Side-chain variants of a nanobody against a DUF86 domain-containing protein

Target, a bacterial DUF86 domain-containing protein: MKDDKVFLHNILESIIKIETYTNSGKDKFMTSGIIQDAVIRNLEIIGEATKRISQELKEQTPEIPWRQMAGLRDVLIHDYMGIA

Starting nanobody (VHH): EVQLVESGGGLVQPGGSLRLSCAASGFLFSFAAMSWVRQAPGKGLEWIGRILPGGITNYNPSLKSLVTISRDNSKNTLYLQMNSLRAEDTATYYCAKESYTFESGTIFYGGAMDYWGQGTTVTVSS

In silico complex, binder last:
Amino acid sequence: MKDDKVFLHNILESIIKIETYTNSGKDKFMTSGIIQDAVIRNLEIIGEATKRISQELKEQTPEIPWRQMAGLRDVLIHDYMGIA
Amino acid sequence: EVQLVESGGGLVQPGGSLRLSCAASGFLFSFAAMSWVRQAPGKGLEWIGRILPGGITNYNPSLKSLVTISRDNSKNTLYLQMNSLRAEDTATYYCAKESYTFESGTIFYGGAMDYWGQGTTVTVSS
């Protein structure tokens, strides 16, 4: 409950960082290890904070894909970077 | 219960400026990517631009010099500033919420526009 606000803030902050890091587009992302590492770190933060969000808040906000957010790091690494 | 209500439309002379507002409710506005779209009489929809949660904007290249999109997350409000208006800018202007989607490999983009306002009409005429 009060912890939800902290985790929402962390999620939003990490989303904003990813937006900033990827503002130069997909081609730059695919060729820059520094950008990739920064994005992966922030996806991990989002995933962990999403797991900490209360079920009550998740039920109140069904339009947000909470389950998908928790798994984004693994999808990115597997699908785009070829790492098993 | 997602609601988007545009306002600020009206009659403006060529060369004039106008600021449109979109009041949002029923969703976490701070997390949403938001767009402006317009439709001139008898024409199809034309995307104007969008703004991400952190304030990064993307614009239709043909409109980039005429428009500025901003948001005030504390008021759940989206804005469209238009300058140097011309008769061809006469249209109904809609705000829209992009869907929350994190498709494999496309975390950086919102999905389709899943909720739209009713529109506000701008007429540019002498």

The site is largely helical, with hydrophobic surfaces around target Leu8, Leu12, Ile15, Phe29 and Leu72, an acidic Glu19, and a loop spanning Thr61 to Pro65. All three binder CDR loops contact it. Numbering is sequential along each chain, and every mutation is in the binder. All structures and binding changes are computed rather than measured.

With Leu28 to Tyr in CDR1 and Phe102 to Trp in CDR3, the binder is predicted to hold the target about as firmly as before. Both larger side chains keep their partners, with Tyr28 adding target Leu8 and Trp102 adding target Ile15. The extra contact brings no clear benefit, and the starting design remains the current lead.

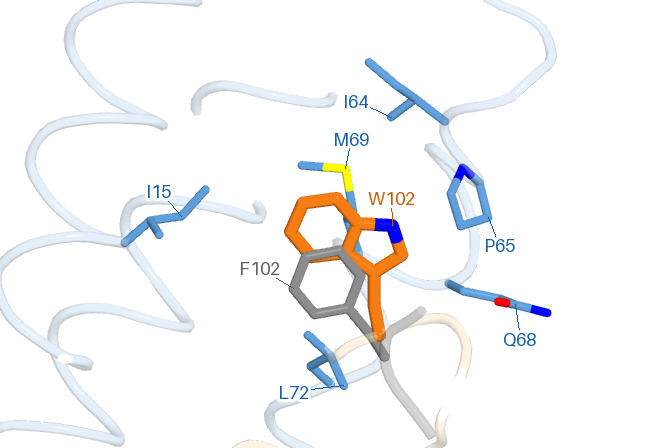
Phe102 to Trp near target Ile15, Pro65 and Leu72, with the old side chain gray, the new one orange and target residues blue. In every panel, a dashed line is a polar contact in that particular model; a bond that most other predictions lack is treated as absent in the text.

In the next trial, the CDR3 variant Lys97 to Arg performs on par with the current lead in the model. Arginine reaches the oppositely charged target Glu63, but the pose shifts and binder Tyr100 loses target Glu63 and Ile64. These changes may cancel, and the mutation is not kept.

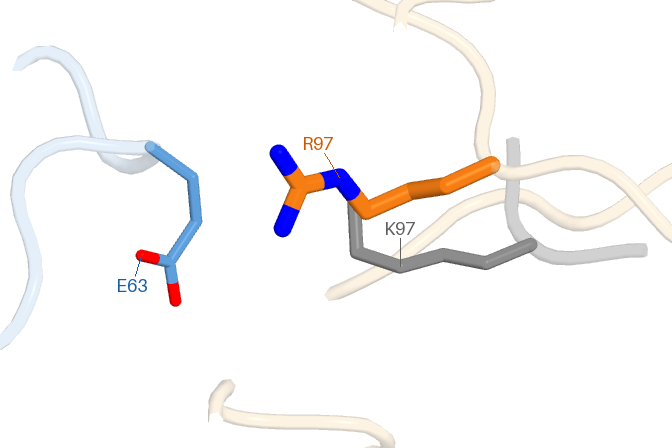
Lys97 to Arg beside target Glu63.

Consider Leu52 to Glu and Gly54 to Thr in CDR2, with Phe102 to Asn and Phe108 to Met in CDR3. Together they hurt predicted binding and are dropped. No reliable pose emerges, but Glu52 could repel target Glu19, and two rings that covered hydrophobic surface are gone.

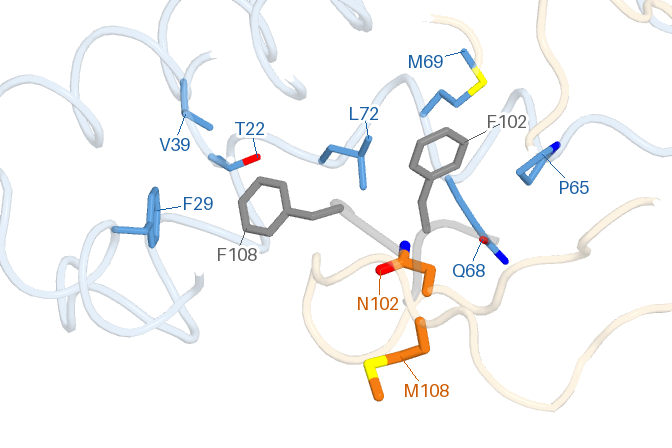
Phe102 to Asn and Phe108 to Met, overlaid on the earlier pose near target Phe29 and Leu72.

According to the model, Tyr100 to Phe with Ser104 to Asp, both in CDR3, leaves binding essentially unaffected. Lacking the hydroxyl, ring 100 trades target Glu63 and Ile64 for Ile15 and Met69, while position 104 still has no steady partner. The current lead stands.

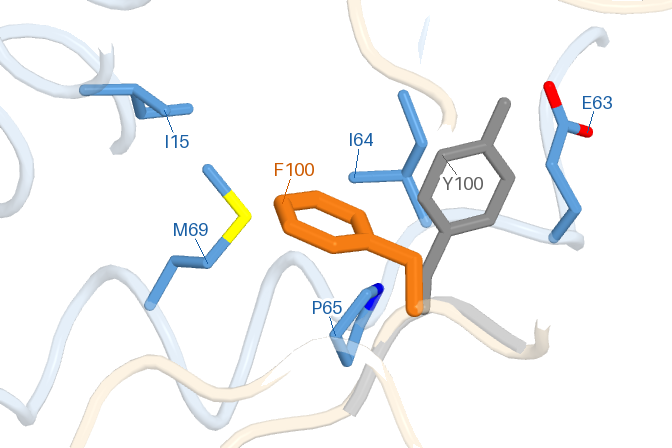
Tyr100 to Phe among target Ile15, Glu63, Pro65 and Met69.

The binder carrying Phe102 to Thr and Phe108 to Thr is predicted to underperform the current lead and is set aside. Its placement is uncertain. Threonine is probably too small and polar to replace rings resting on target Pro65, Met69 and Leu72, and on target Thr22 and Phe29.

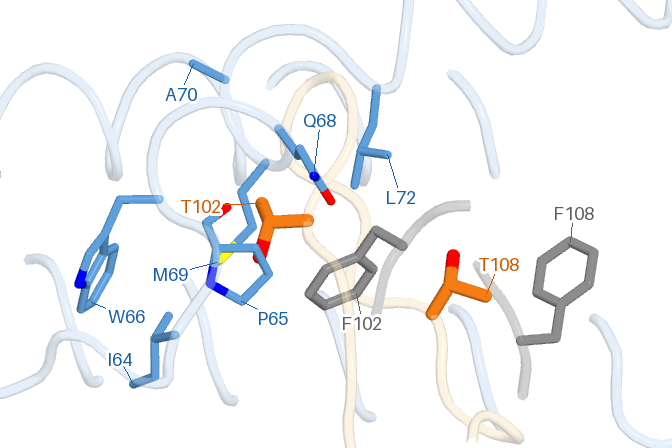
Phe102 to Thr and Phe108 to Thr, overlaid on the earlier pose with target Pro65, Met69 and Leu72.

With Phe27 to Ile, Phe31 to Ile, Phe102 to Glu and Gly105 to Ser, modelled recognition is poorer than in the current lead, which is retained. The pose is unresolved. Removing the CDR1 ring that covers target Leu8, Ile11, Leu12 and Ile15 may be costly, as may placing a charge near target Leu72.

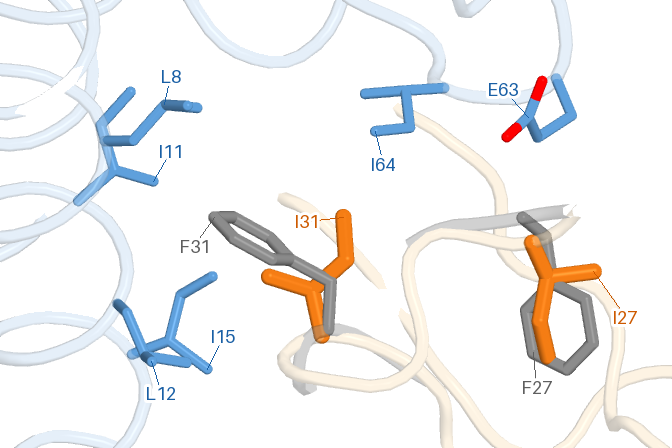
Phe31 to Ile and Phe27 to Ile, overlaid on the earlier pose near target Leu8, Leu12 and Glu63.

With Tyr100 to His, Phe102 to Tyr, Gly105 to Asp and Phe108 to Trp, the binder is expected to hold the target less firmly. The set alters three packing rings and a glycine whose backbone hydrogen-bonds to target Tyr80. Without a dependable pose the cause stays open, and none is kept.

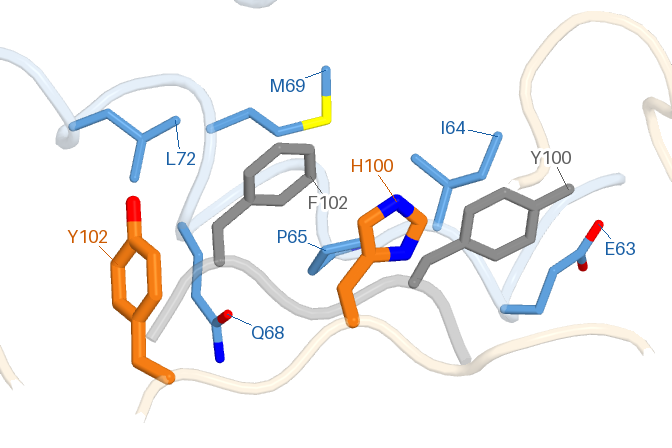
Phe102 to Tyr and Tyr100 to His, overlaid on the earlier pose near target Glu63, Pro65 and Leu72.

The CDR3 variant Thr106 to Leu performs better than the current lead in the model and replaces it. Threonine only grazes target Tyr80, whereas leucine reaches target Leu76 in a shifted pose. A longer, nonpolar side chain plausibly suits this hydrophobic neighbor, although binder Phe102 loses target Met69.

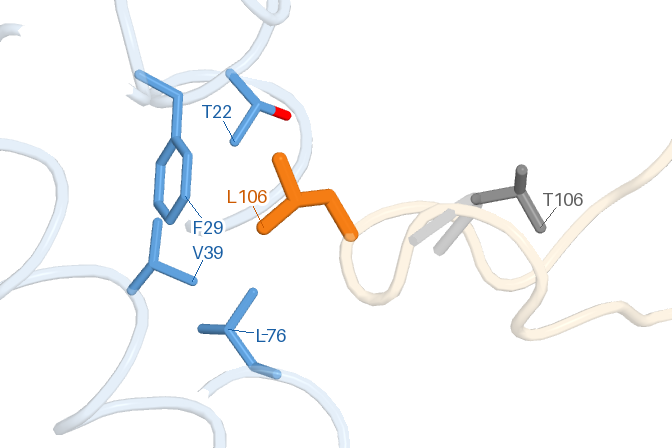
Thr106 to Leu near target Phe29 and Leu76, with the old binder overlaid on the new pose.

The next trial pairs Gly54 to Ser with Tyr100 to Phe. This helps predicted binding, and both are carried forward. Ser54 keeps the backbone hydrogen bond to target Glu19, adds one through its hydroxyl and touches target Ile16. Phe100 exchanges target Glu63 for the nonpolar Met69. Either mutation could contribute.

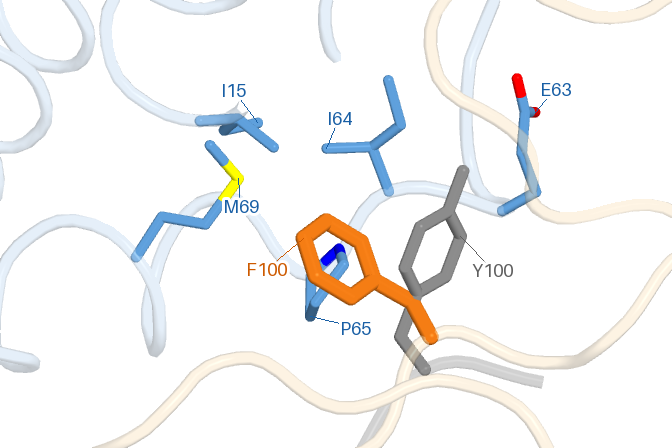
Tyr100 to Phe beside target Ile64, Pro65 and Met69.

According to the model, Ile56 to Thr with Ser104 to Thr greatly decreases binding, and neither is kept. In CDR2, Ile56 lies against target Glu19 and Asn23, while the shorter threonine merely brushes Glu19. Position 104, now touching target Asp79 and Tyr80, loses Asp79. Reduced packing at either position could be responsible.

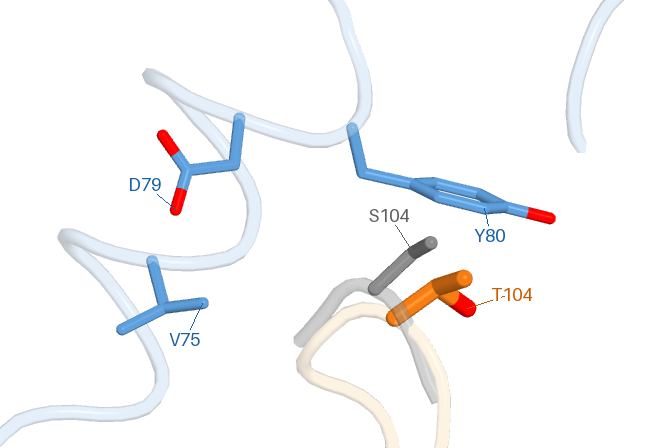
Ser104 to Thr near target Val75, Asp79 and Tyr80.

The binder carrying Ser54 to Tyr alone is predicted to fall far short of the current lead. It cannot be placed reliably, but the bulky ring probably cannot fit where serine bonds to target Glu19. Serine stays.

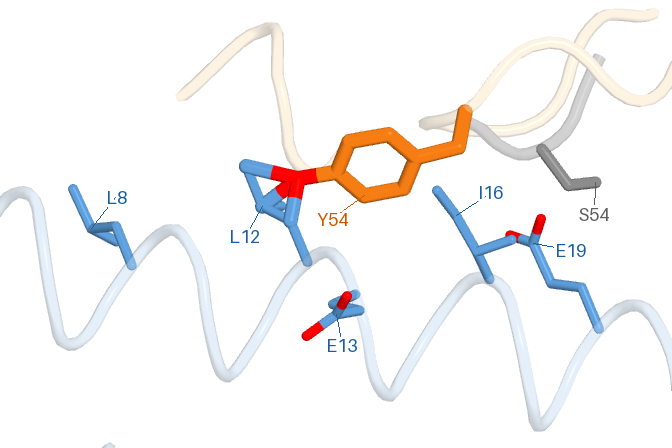
Ser54 to Tyr near target Leu12, Ile16 and Glu19.

With Phe31 to Leu, Pro53 to Gly, Phe102 to Asp and Tyr109 to Val, computed recognition is far poorer, and the set is discarded. No trustworthy pose is available. Possible causes include lost aromatic packing, a more flexible CDR2 and a carboxylate facing target Pro65 and Leu72.

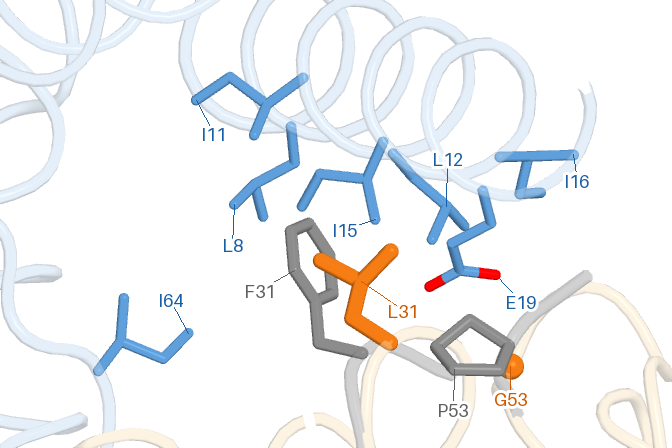
Phe31 to Leu and Pro53 to Gly, overlaid on the earlier pose near target Leu12, Ile15 and Glu19.

With Ser30 to Ala, Phe31 to Tyr, Phe102 to Ile and Glu103 to Pro, the binder is predicted to hold the target far less firmly. Tyr31 hydrogen-bonds to the backbone of target Leu8 but loses target Ile15 and Ile64. Ile102 loses target Pro65, and binder Ser104 also gives up its contacts. The new bond apparently cannot offset the lost packing, and the current lead stands.

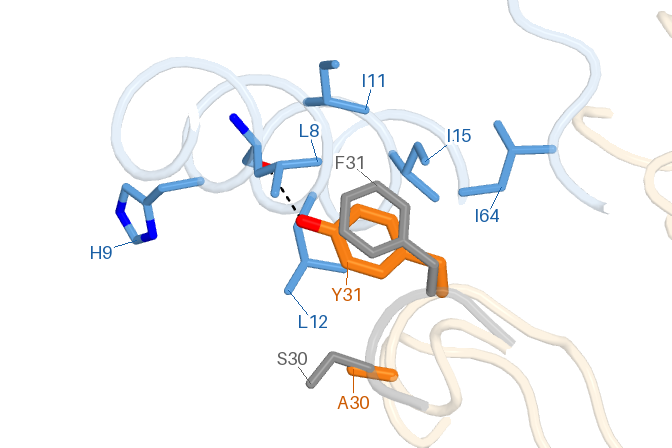
Phe31 to Tyr and Ser30 to Ala near target Leu8, Leu12 and Ile15.

The variant combining Ser30 to Ala, Phe31 to Leu, Phe102 to Tyr and Ser104 to Val performs far worse in the model and is dropped. Leu31 retains only target Leu12 from the cluster that phenylalanine covers, and several binder contacts with target Glu63 disappear. Tyr102 and Val104 gain hydrophobic partners, so the contacts point toward position 31 without isolating it.

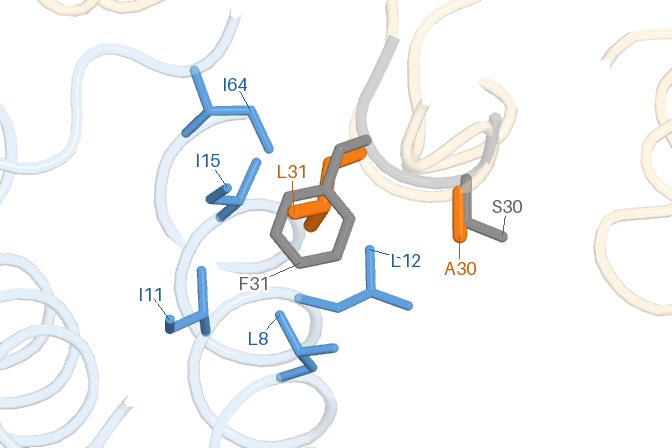
Phe31 to Leu and Ser30 to Ala near target Leu8, Leu12 and Ile64.

Consider next Leu28 to Ile, Ala32 to Phe, Leu106 to Phe and Tyr109 to Lys. Together they help predicted binding, and all enter the current lead. In CDR1, Ile28 adds target Leu8, and Phe32 reaches target Glu63 and Ile64, which alanine does not engage. Neither Phe106 nor Lys109 has a steady partner. The pose shifts, seating binder Pro53 against target Ile15 and Glu19, so the gain may be partly indirect.

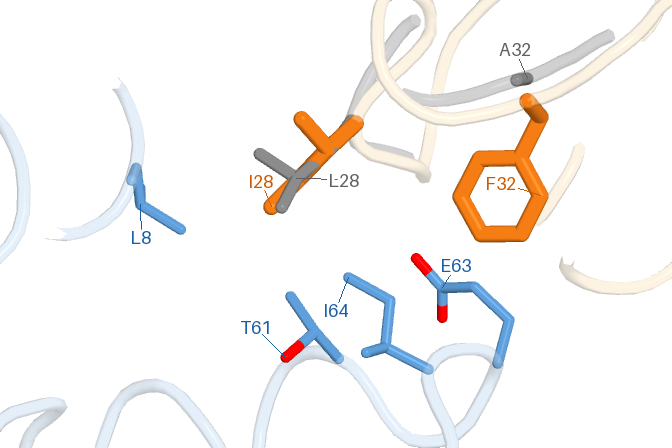
Leu28 to Ile and Ala32 to Phe near target Leu8, Thr61, Glu63 and Ile64.

According to the model, reverting Lys109 to Tyr in CDR3 decreases binding, so lysine stays. Neither side chain steadily touches the target, and direct contacts do not explain the result. The effect may pass through the loop, since binder Phe108 leaves target Thr22, Gly25 and Lys26 for Ile15.

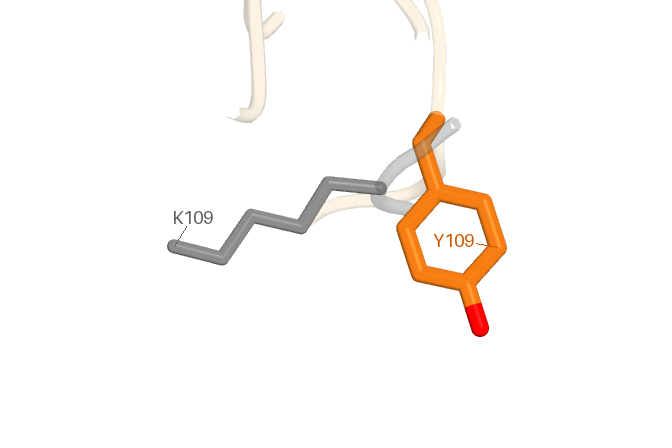
Lys109 to Tyr, with no target residue close enough to draw.

In the Phe100 to Asp variant, predicted recognition is far poorer than in the current lead, and phenylalanine is retained. The new pose is uncertain, but a short, charged side chain is probably ill suited to the nonpolar surface of target Ile15, Pro65 and Met69, and nearby target Glu63 may repel it.

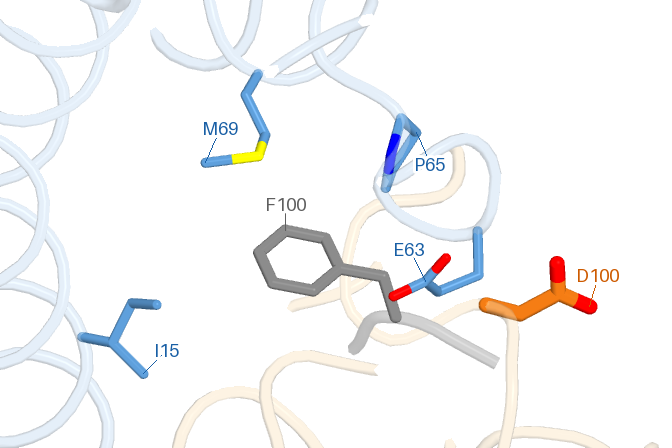
Phe100 to Asp near target Ile15, Glu63, Pro65 and Met69.

The best design overall carries Leu28 to Ile, Ala32 to Phe, Gly54 to Ser, Tyr100 to Phe, Thr106 to Phe and Tyr109 to Lys. It is predicted to bind far better than the start, with a confidently modelled interface.

Final sequence: EVQLVESGGGLVQPGGSLRLSCAASGFIFSFFAMSWVRQAPGKGLEWIGRILPSGITNYNPSLKSLVTISRDNSKNTLYLQMNSLRAEDTATYYCAKESFTFESGFIFKGGAMDYWGQGTTVTVSS

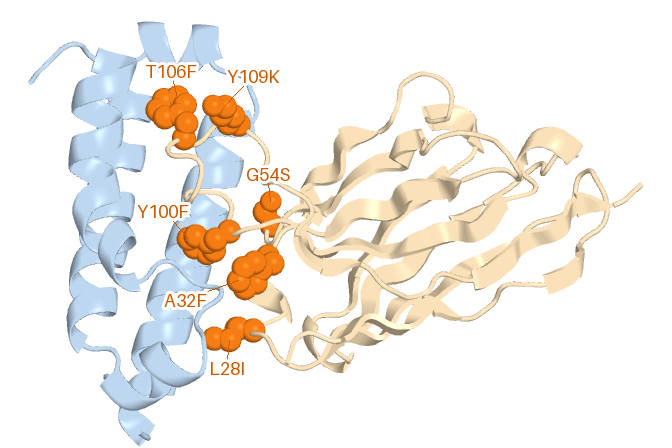
The final complex, with the target pale blue, the binder pale orange and side chains that differ from the start as orange spheres.

For this target, the predictions favor broad hydrophobic coverage with a polar anchor. In CDR1, Ile28, Phe31 and Phe32 cover the surface around target Leu8, Leu12 and Ile64. In CDR2, a small Ser54 hydrogen-bonds to target Glu19, flanked by nonpolar Leu52, Pro53 and Ile56. In CDR3, rings at 100, 102 and 108 meet target Met69, Leu72 and Phe29 respectively, Ile107 meets target Leu76, and lysine is preferred to tyrosine at 109.

Single mutations argue most clearly against a bulky ring at 54 and an acidic residue at 100. Combined mutations suggest, less directly, keeping Phe31 and Ile56 and avoiding nonaromatic replacements at 102 and 108. Added contacts alone do not ensure better predicted binding.